# Reshaping a minibinder against a pyridoxamine 5'-phosphate oxidase-related protein

A lysine on a target loop offers a positive charge at a site that also includes nonpolar strand and helix surfaces. The target is a pyridoxamine 5'-phosphate oxidase-related FMN-binding protein, and the binder is a helical miniprotein of 63 residues. All structures and binding outcomes here are computed, not measured.

Target sequence: MFSPALQRNFSEADEQGTVSEIVSFLQENPVVSLATIDHGKPRVRPVLFMLEENGRLYFCTANAKNMFHQLQEDPSVEFCSVSKETKTMRISGDVVFSGDRSIKERIIAGNDLVRSIYQRADNPVFEVFYIEHGTVDVVDSPGLSARIREF

Starting binder and first lead: MNEKQRELFKVLIKLGKKLNIKTAEEFFNSGLYPLVKDYSGMTDSDLTPVIKELIKYYEEKEK

Structure prediction before any mutation:
Amino acid sequence: MFSPALQRNFSEADEQGTVSEIVSFLQENPVVSLATIDHGKPRVRPVLFMLEENGRLYFCTANAKNMFHQLQEDPSVEFCSVSKETKTMRISGDVVFSGDRSIKERIIAGNDLVRSIYQRADNPVFEVFYIEHGTVDVVDSPGLSARIREF
Amino acid sequence: MNEKQRELFKVLIKLGKKLNIKTAEEFFNSGLYPLVKDYSGMTDSDLTPVIKELIKYYEEKEK
């Protein structure tokens, strides 16, 4: 017998376990390649993973950068990070820009590089965005099939 | 190096320690240089003295 309540609980636990795996990997491998769409063309650059809160994976940029404008026009992205052990994680979905002052202050306080650039969380060029839902593709080592999950 | 460059040098040493970077080769393979260039907006000319000092730092640690 199939219960809708049981199905919902299983799906939520799966997503929480997936987010935990993503966070653990990004904490160890926080320099991440970010692909964006620019009028149908791919663009890529490195970004730095900042923090997770409530299933949201946070990053930052400056609003004068091409990637900021690209993300305003099309929020569809893919992140790619590779560990020293050649484990590969790709994360795709849509990003959302956030004005949450608490998150911006935590990023400035917790990241010396970001703080050296922007100084203060209320710097008008300092922009924060997150990915909350999407697809993660993990290859645990070269030659293995990808493990693909939703979160 | 000027004050901004010295501050960046210190930040990069601290970040390298957090990422368990032990050699100049590991630093350059980490993606940190293009990240820092992009984030800071500094030119290669501005960054060169910082990078030279960073290489000296890691070479000294390898002894």

## Candidate 1: L35Y, D38E, Y39M

With L35Y, D38E and Y39M, the binder likely ranks below the current lead. Binder Tyr39 rests against target Val47, Leu48 and Ile117 and hydrogen-bonds to the Leu48 backbone, whereas methionine meets only Thr61. Binder Tyr35 trades target Val31 for Leu113, and binder Glu38 lacks aspartate's salt bridge to target Lys65. Any of these losses could matter.

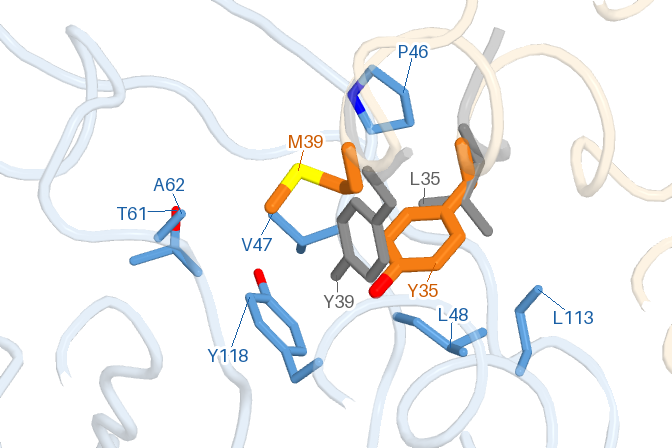
L35Y and Y39M near target Val47, Leu48 and Thr61, with old side chains gray, new ones orange and target residues blue. Here and below, any dashes link polar atoms that lie close in one sampled model; some don't hold up in repeat predictions, and the text doesn't count them.

## Candidate 2: G31N, D38E, M42F

The G31N, D38E, M42F variant is predicted to bind less favorably than the current lead. Binder Glu38 keeps its bonds to target Lys65 and adds Arg45, while the other new side chains contribute little contact. The cost may lie elsewhere: binder Lys14 and Leu32 lose their packing against target Asp112 and Val31, respectively.

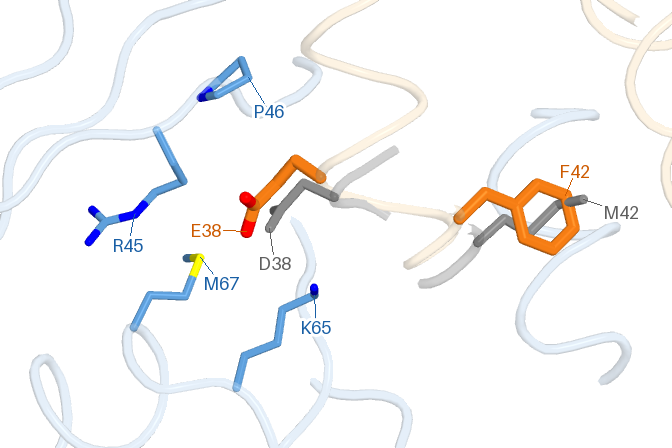
D38E and M42F, with target Arg45, Pro46 and Lys65.

## Candidate 3: V11I, P34A, S40T

Predicted binding with V11I, P34A and S40T goes up sharply, and all three are carried forward. Binder Ile11 meets target Asp112 and Leu113 as valine does, and binder Thr40 settles against target Ile117, which serine only grazes. Binder Ala34 stays peripheral. Extra nonpolar surface against the target helix may help, though no change is tested alone.

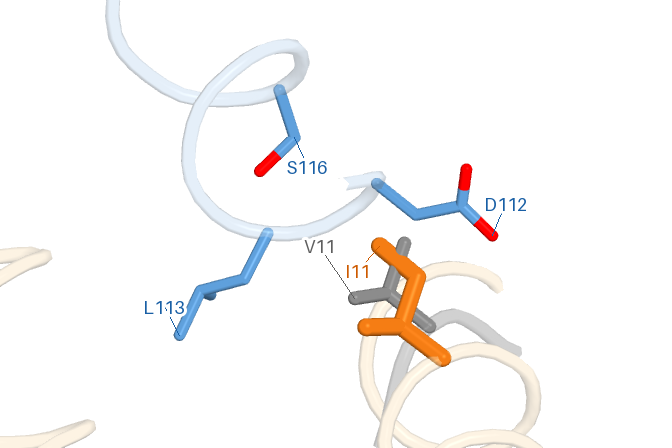
V11I beside target Asp112, Leu113 and Ser116.

## Candidate 4: N20L, S30E, Y39F

N20L, S30E and Y39F on the binder: computed binding is far down against the current lead. Lacking a hydroxyl, binder Phe39 loses the hydrogen bond to target Leu48 and shifts toward Met50 and Cys60. Binder Leu20 gives up a backbone hydrogen bond with target Lys84, and binder Glu30 offers little in return.

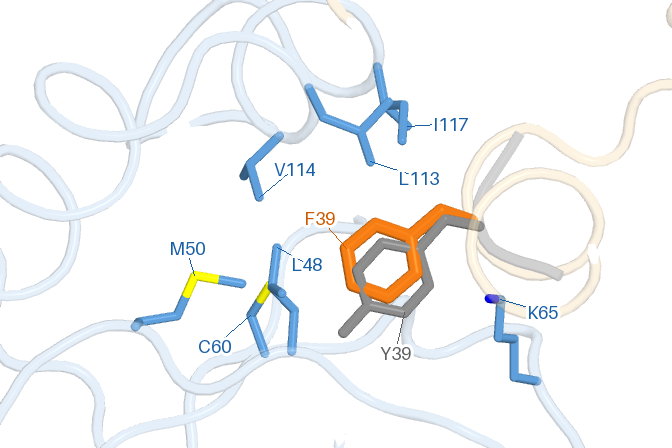
Y39F among target Leu48, Met50, Cys60 and Ile117.

## Candidate 5: N29P, Y39E, S45A

Upon N29P, Y39E and S45A, the complex is expected to form far less readily. Binder Glu39 exchanges tyrosine's contacts with target Val47 and Leu48 for a salt bridge to Lys65. The other positions lie off the interface, but proline at 29 may disrupt the binder's second helix.

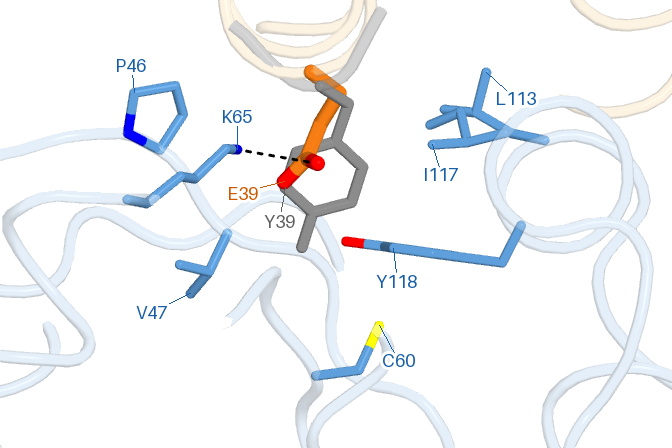
Y39E near target Val47, Lys65 and Ile117.

## Candidate 6: I11K, N20D, T40F

Built from the current lead, the I11K, N20D, T40F variant is predicted to be much the weaker binder. Binder Asp20 gains a salt bridge to target Lys84, but binder Lys11 brings charge beside nonpolar target Leu113. The bulky Phe40 may displace its binder neighbors: Asp38 loses its salt bridge, and Tyr39 moves its hydrogen bond from target Leu48 to Cys60.

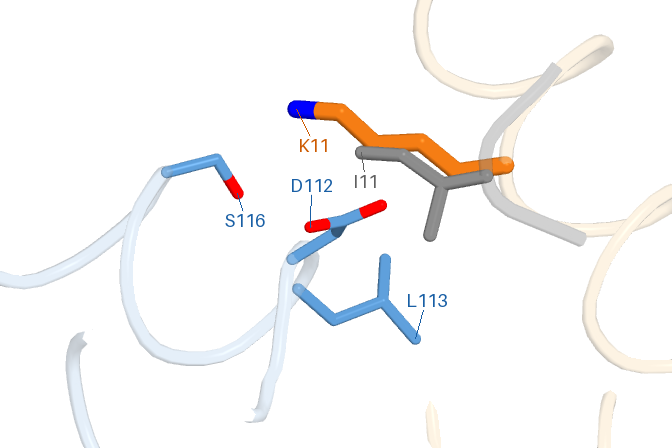
I11K beside target Asp112 and Leu113.

## Candidate 7: L15M, D38E, Y39E

With L15M, D38E and Y39E, the binder likely ranks above the current lead, and replaces it. Flexible binder Met15 reaches target Leu48 and Leu113, where leucine makes no lasting contact. Binder Glu38 lies along target Arg45 and Pro46, while binder Glu39 takes over the salt bridge to target Lys65. Both glutamates also appear in losing candidates, so their value seems to depend on accompanying changes.

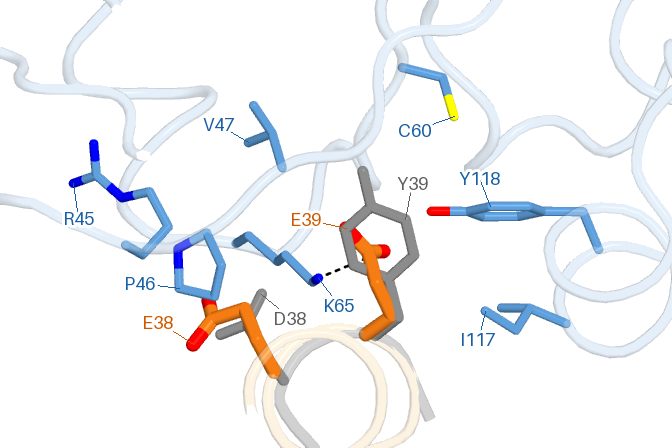
Y39E and D38E near target Arg45, Pro46 and Lys65.

## Candidate 8: L8I, L35Q, E38R

The L8I, L35Q, E38R variant is computed to bind far less favorably than the current lead. Its placement is too uncertain to read new contacts. Plausibly, binder Gln35 is too polar for the patch leucine covers, and binder Arg38 is repelled by target Arg45 and Lys65.

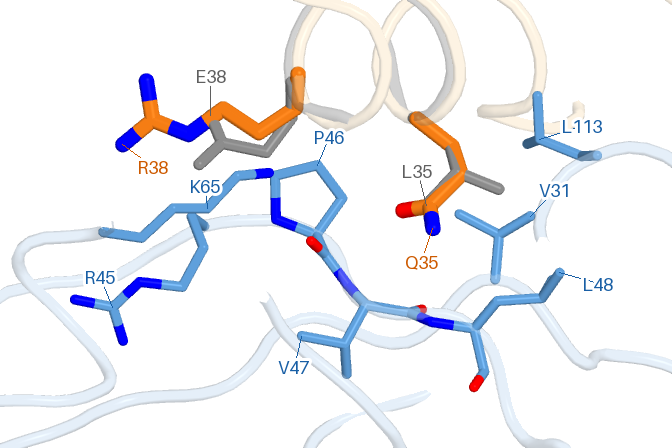
L35Q and E38R, with target Val31, Arg45, Leu48 and Lys65.

## Candidate 9: I11N, S30K, E38Y

Modelled binding with I11N, S30K and E38Y goes down steeply. Binder Asn11 and Lys30 gain hydrogen bonds to the target backbone, and binder Tyr38 extends to target Met67. However, binder position 11 leaves target Leu113 and binder Glu39 loses its salt bridge, losses that may outweigh the gains.

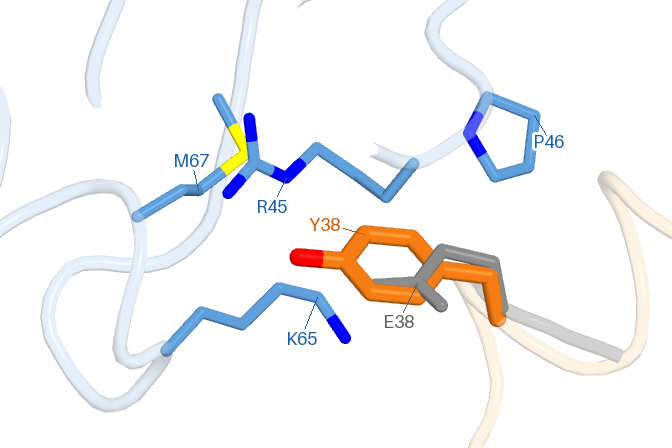
E38Y among target Arg45, Pro46, Lys65 and Met67.

## Candidate 10: L35V, V36A, I51K

L35V, V36A and I51K on the binder: predicted binding is up, making this the current lead. Binder Val35 covers target Val31, Pro46, Val47 and Leu48, just as leucine does. Binder Ala36 only brushes the target, and Lys51 stays clear. Smaller side chains may allow closer seating, as binder Leu19 now reaches target Glu28, but the contacts do not clearly explain the gain.

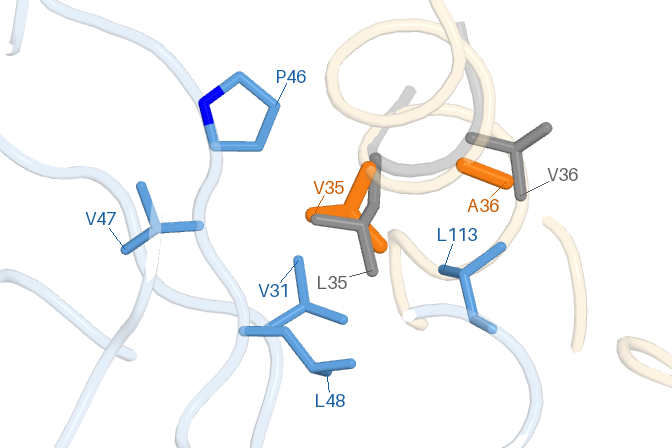
L35V and V36A near target Val31, Leu48 and Leu113.

## Candidate 11: K14Y, V35L, T40F

Upon K14Y, V35L and T40F, the modelled complex forms far less readily. Binder Tyr14 touches target Asp112 but cannot replace lysine's salt bridge. Binder Leu35 and Phe40 both add contact with target Leu113, so the lost charge pair or crowding may be responsible.

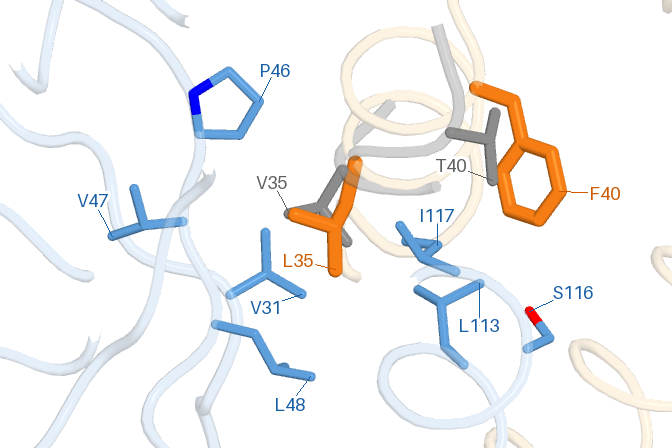
V35L and T40F near target Leu48, Leu113 and Ile117.

## Candidate 12: L8F, V35E, A36G

The L8F, V35E, A36G variant of the current lead is computed to be a much weaker binder. Binder Glu35 keeps valine's nonpolar neighbors, probably burying a charge, and Gly36 may loosen the binder's third helix. Binder Phe8 gains target Leu113, but binder Thr40 loses target Ile117.

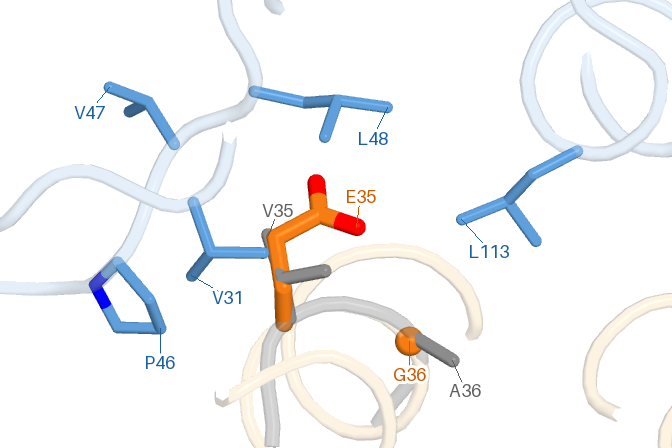
V35E and A36G near target Val31, Pro46, Val47 and Leu48.

## Candidate 13: I11K, E26D, L32M

With I11K, E26D and L32M, the binder likely ranks far below the current lead. Binder Asp26 gains a salt bridge to target Lys84, and binder Met32 retains target Val31. Binder Lys11 swaps target Leu113 for Ser116, again suggesting that this position suits a nonpolar residue.

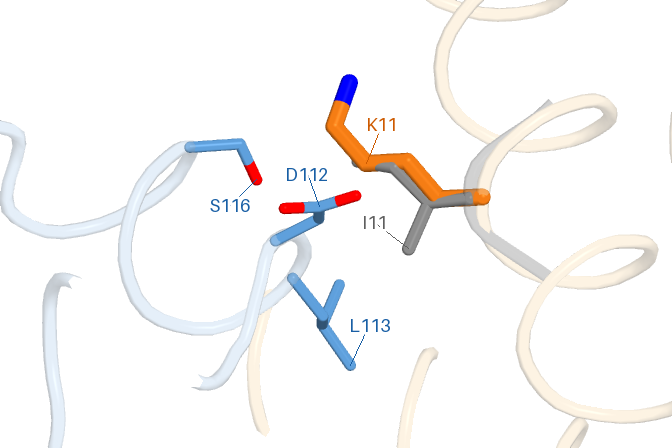
I11K beside target Asp112, Leu113 and Ser116.

## Candidate 14: M15W, N20D, L32M

The M15W, N20D, L32M variant is expected to bind less favorably than the current lead. Binder Trp15 still meets target Leu48, binder Met32 adds target Pro30, and binder Asp20 has no stable partner. Tryptophan's bulk may shift the binder's first helix, whose Leu19 loses target Glu28.

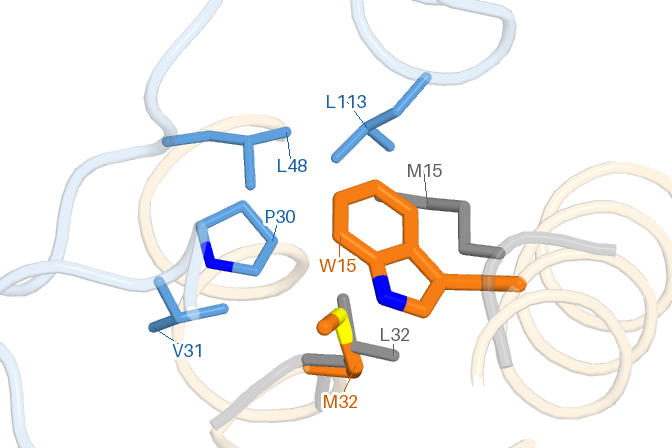
M15W and L32M near target Pro30, Val31 and Leu48.

## Candidate 15: L19I, A36M, E39K

Predicted binding with L19I, A36M and E39K stays about level, so the current lead stands. Binder Lys39 trades the salt bridge with target Lys65 for a hydrogen bond to the Cys60 backbone, while binder Glu38 picks up that bridge. Binder Met36 gains target Leu113 as binder Ile19 loses target Glu28. These exchanges may cancel.

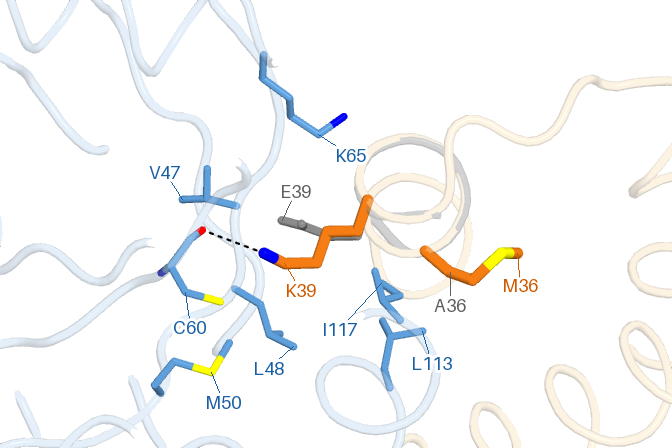
E39K and A36M near target Cys60, Lys65 and Leu113.

## Candidate 16: K18H, A34L, E38K

K18H, A34L and E38K on the binder: computed binding is down against the current lead. Binder His18 and Leu34 hardly engage the target. Binder Lys38 keeps the backbone hydrogen bond to target Lys65 but loses Arg45, consistent with repulsion between like charges.

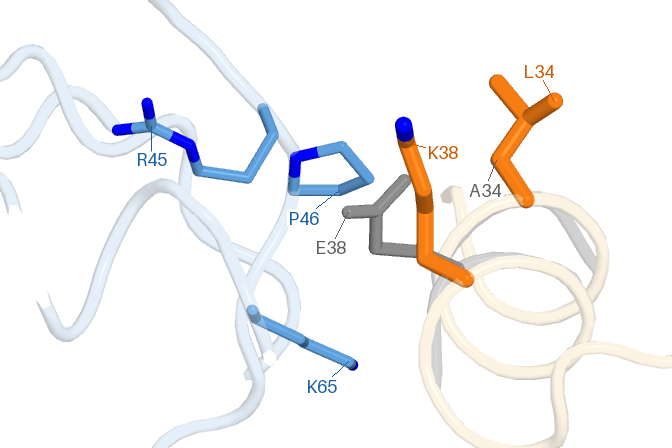
E38K and A34L near target Arg45, Pro46 and Lys65.

## Candidate 17: I11N, K14W, G31F

Upon I11N, K14W and G31F, the complex is expected to form far less readily. Binder Trp14 forfeits the salt bridge to target Asp112, and binder Asn11 puts a polar group against target Leu113. Its new hydrogen bond to target Ser116, and binder Phe31's contact with target Val31, apparently cannot compensate.

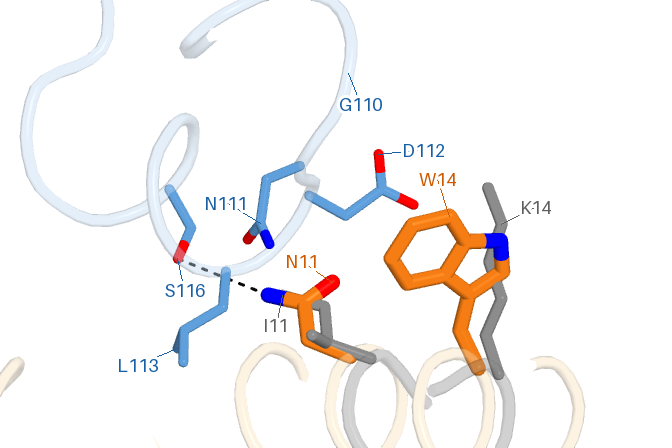
I11N and K14W near target Asp112, Leu113 and Ser116.

## What the target wants

Candidate 10 is the best design overall, with a confidently modelled interface and far better predicted binding than the start. It carries V11I, L15M, P34A, L35V, V36A, D38E, Y39E, S40T and I51K.

Final binder: MNEKQRELFKILIKMGKKLNIKTAEEFFNSGLYAVAKEETGMTDSDLTPVKKELIKYYEEKEK

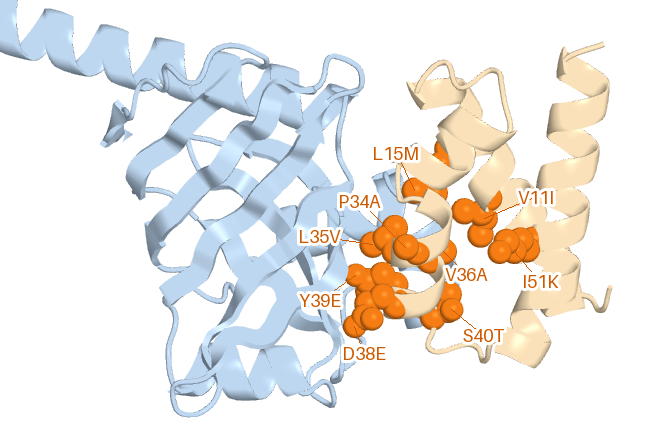
The final complex, with the target pale blue, the binder pale orange and side chains that differ from the start as orange spheres.

The predictions favor moderately sized nonpolar side chains on the binder: Ile11 against target Leu113, Met15 against target Leu48, Leu19 and Leu32 against target Pro30 and Val31, and Val35 over target Val31 and Pro46 through Leu48. Compact binder Thr40 covers target Ile117.

They also favor complementary charges, with binder Lys14 facing target Asp112 and binder glutamates at 38 and 39 facing target Arg45 and Lys65. Position 39 appears more tolerant when Glu38 supplies the salt bridge.

Because changes come in groups, each preference is an inference. The predictions disfavor binders with polar or charged residues at 11 or 35, aromatic rings at 14 or 40, positive charge at 38, or new proline or glycine within a helix.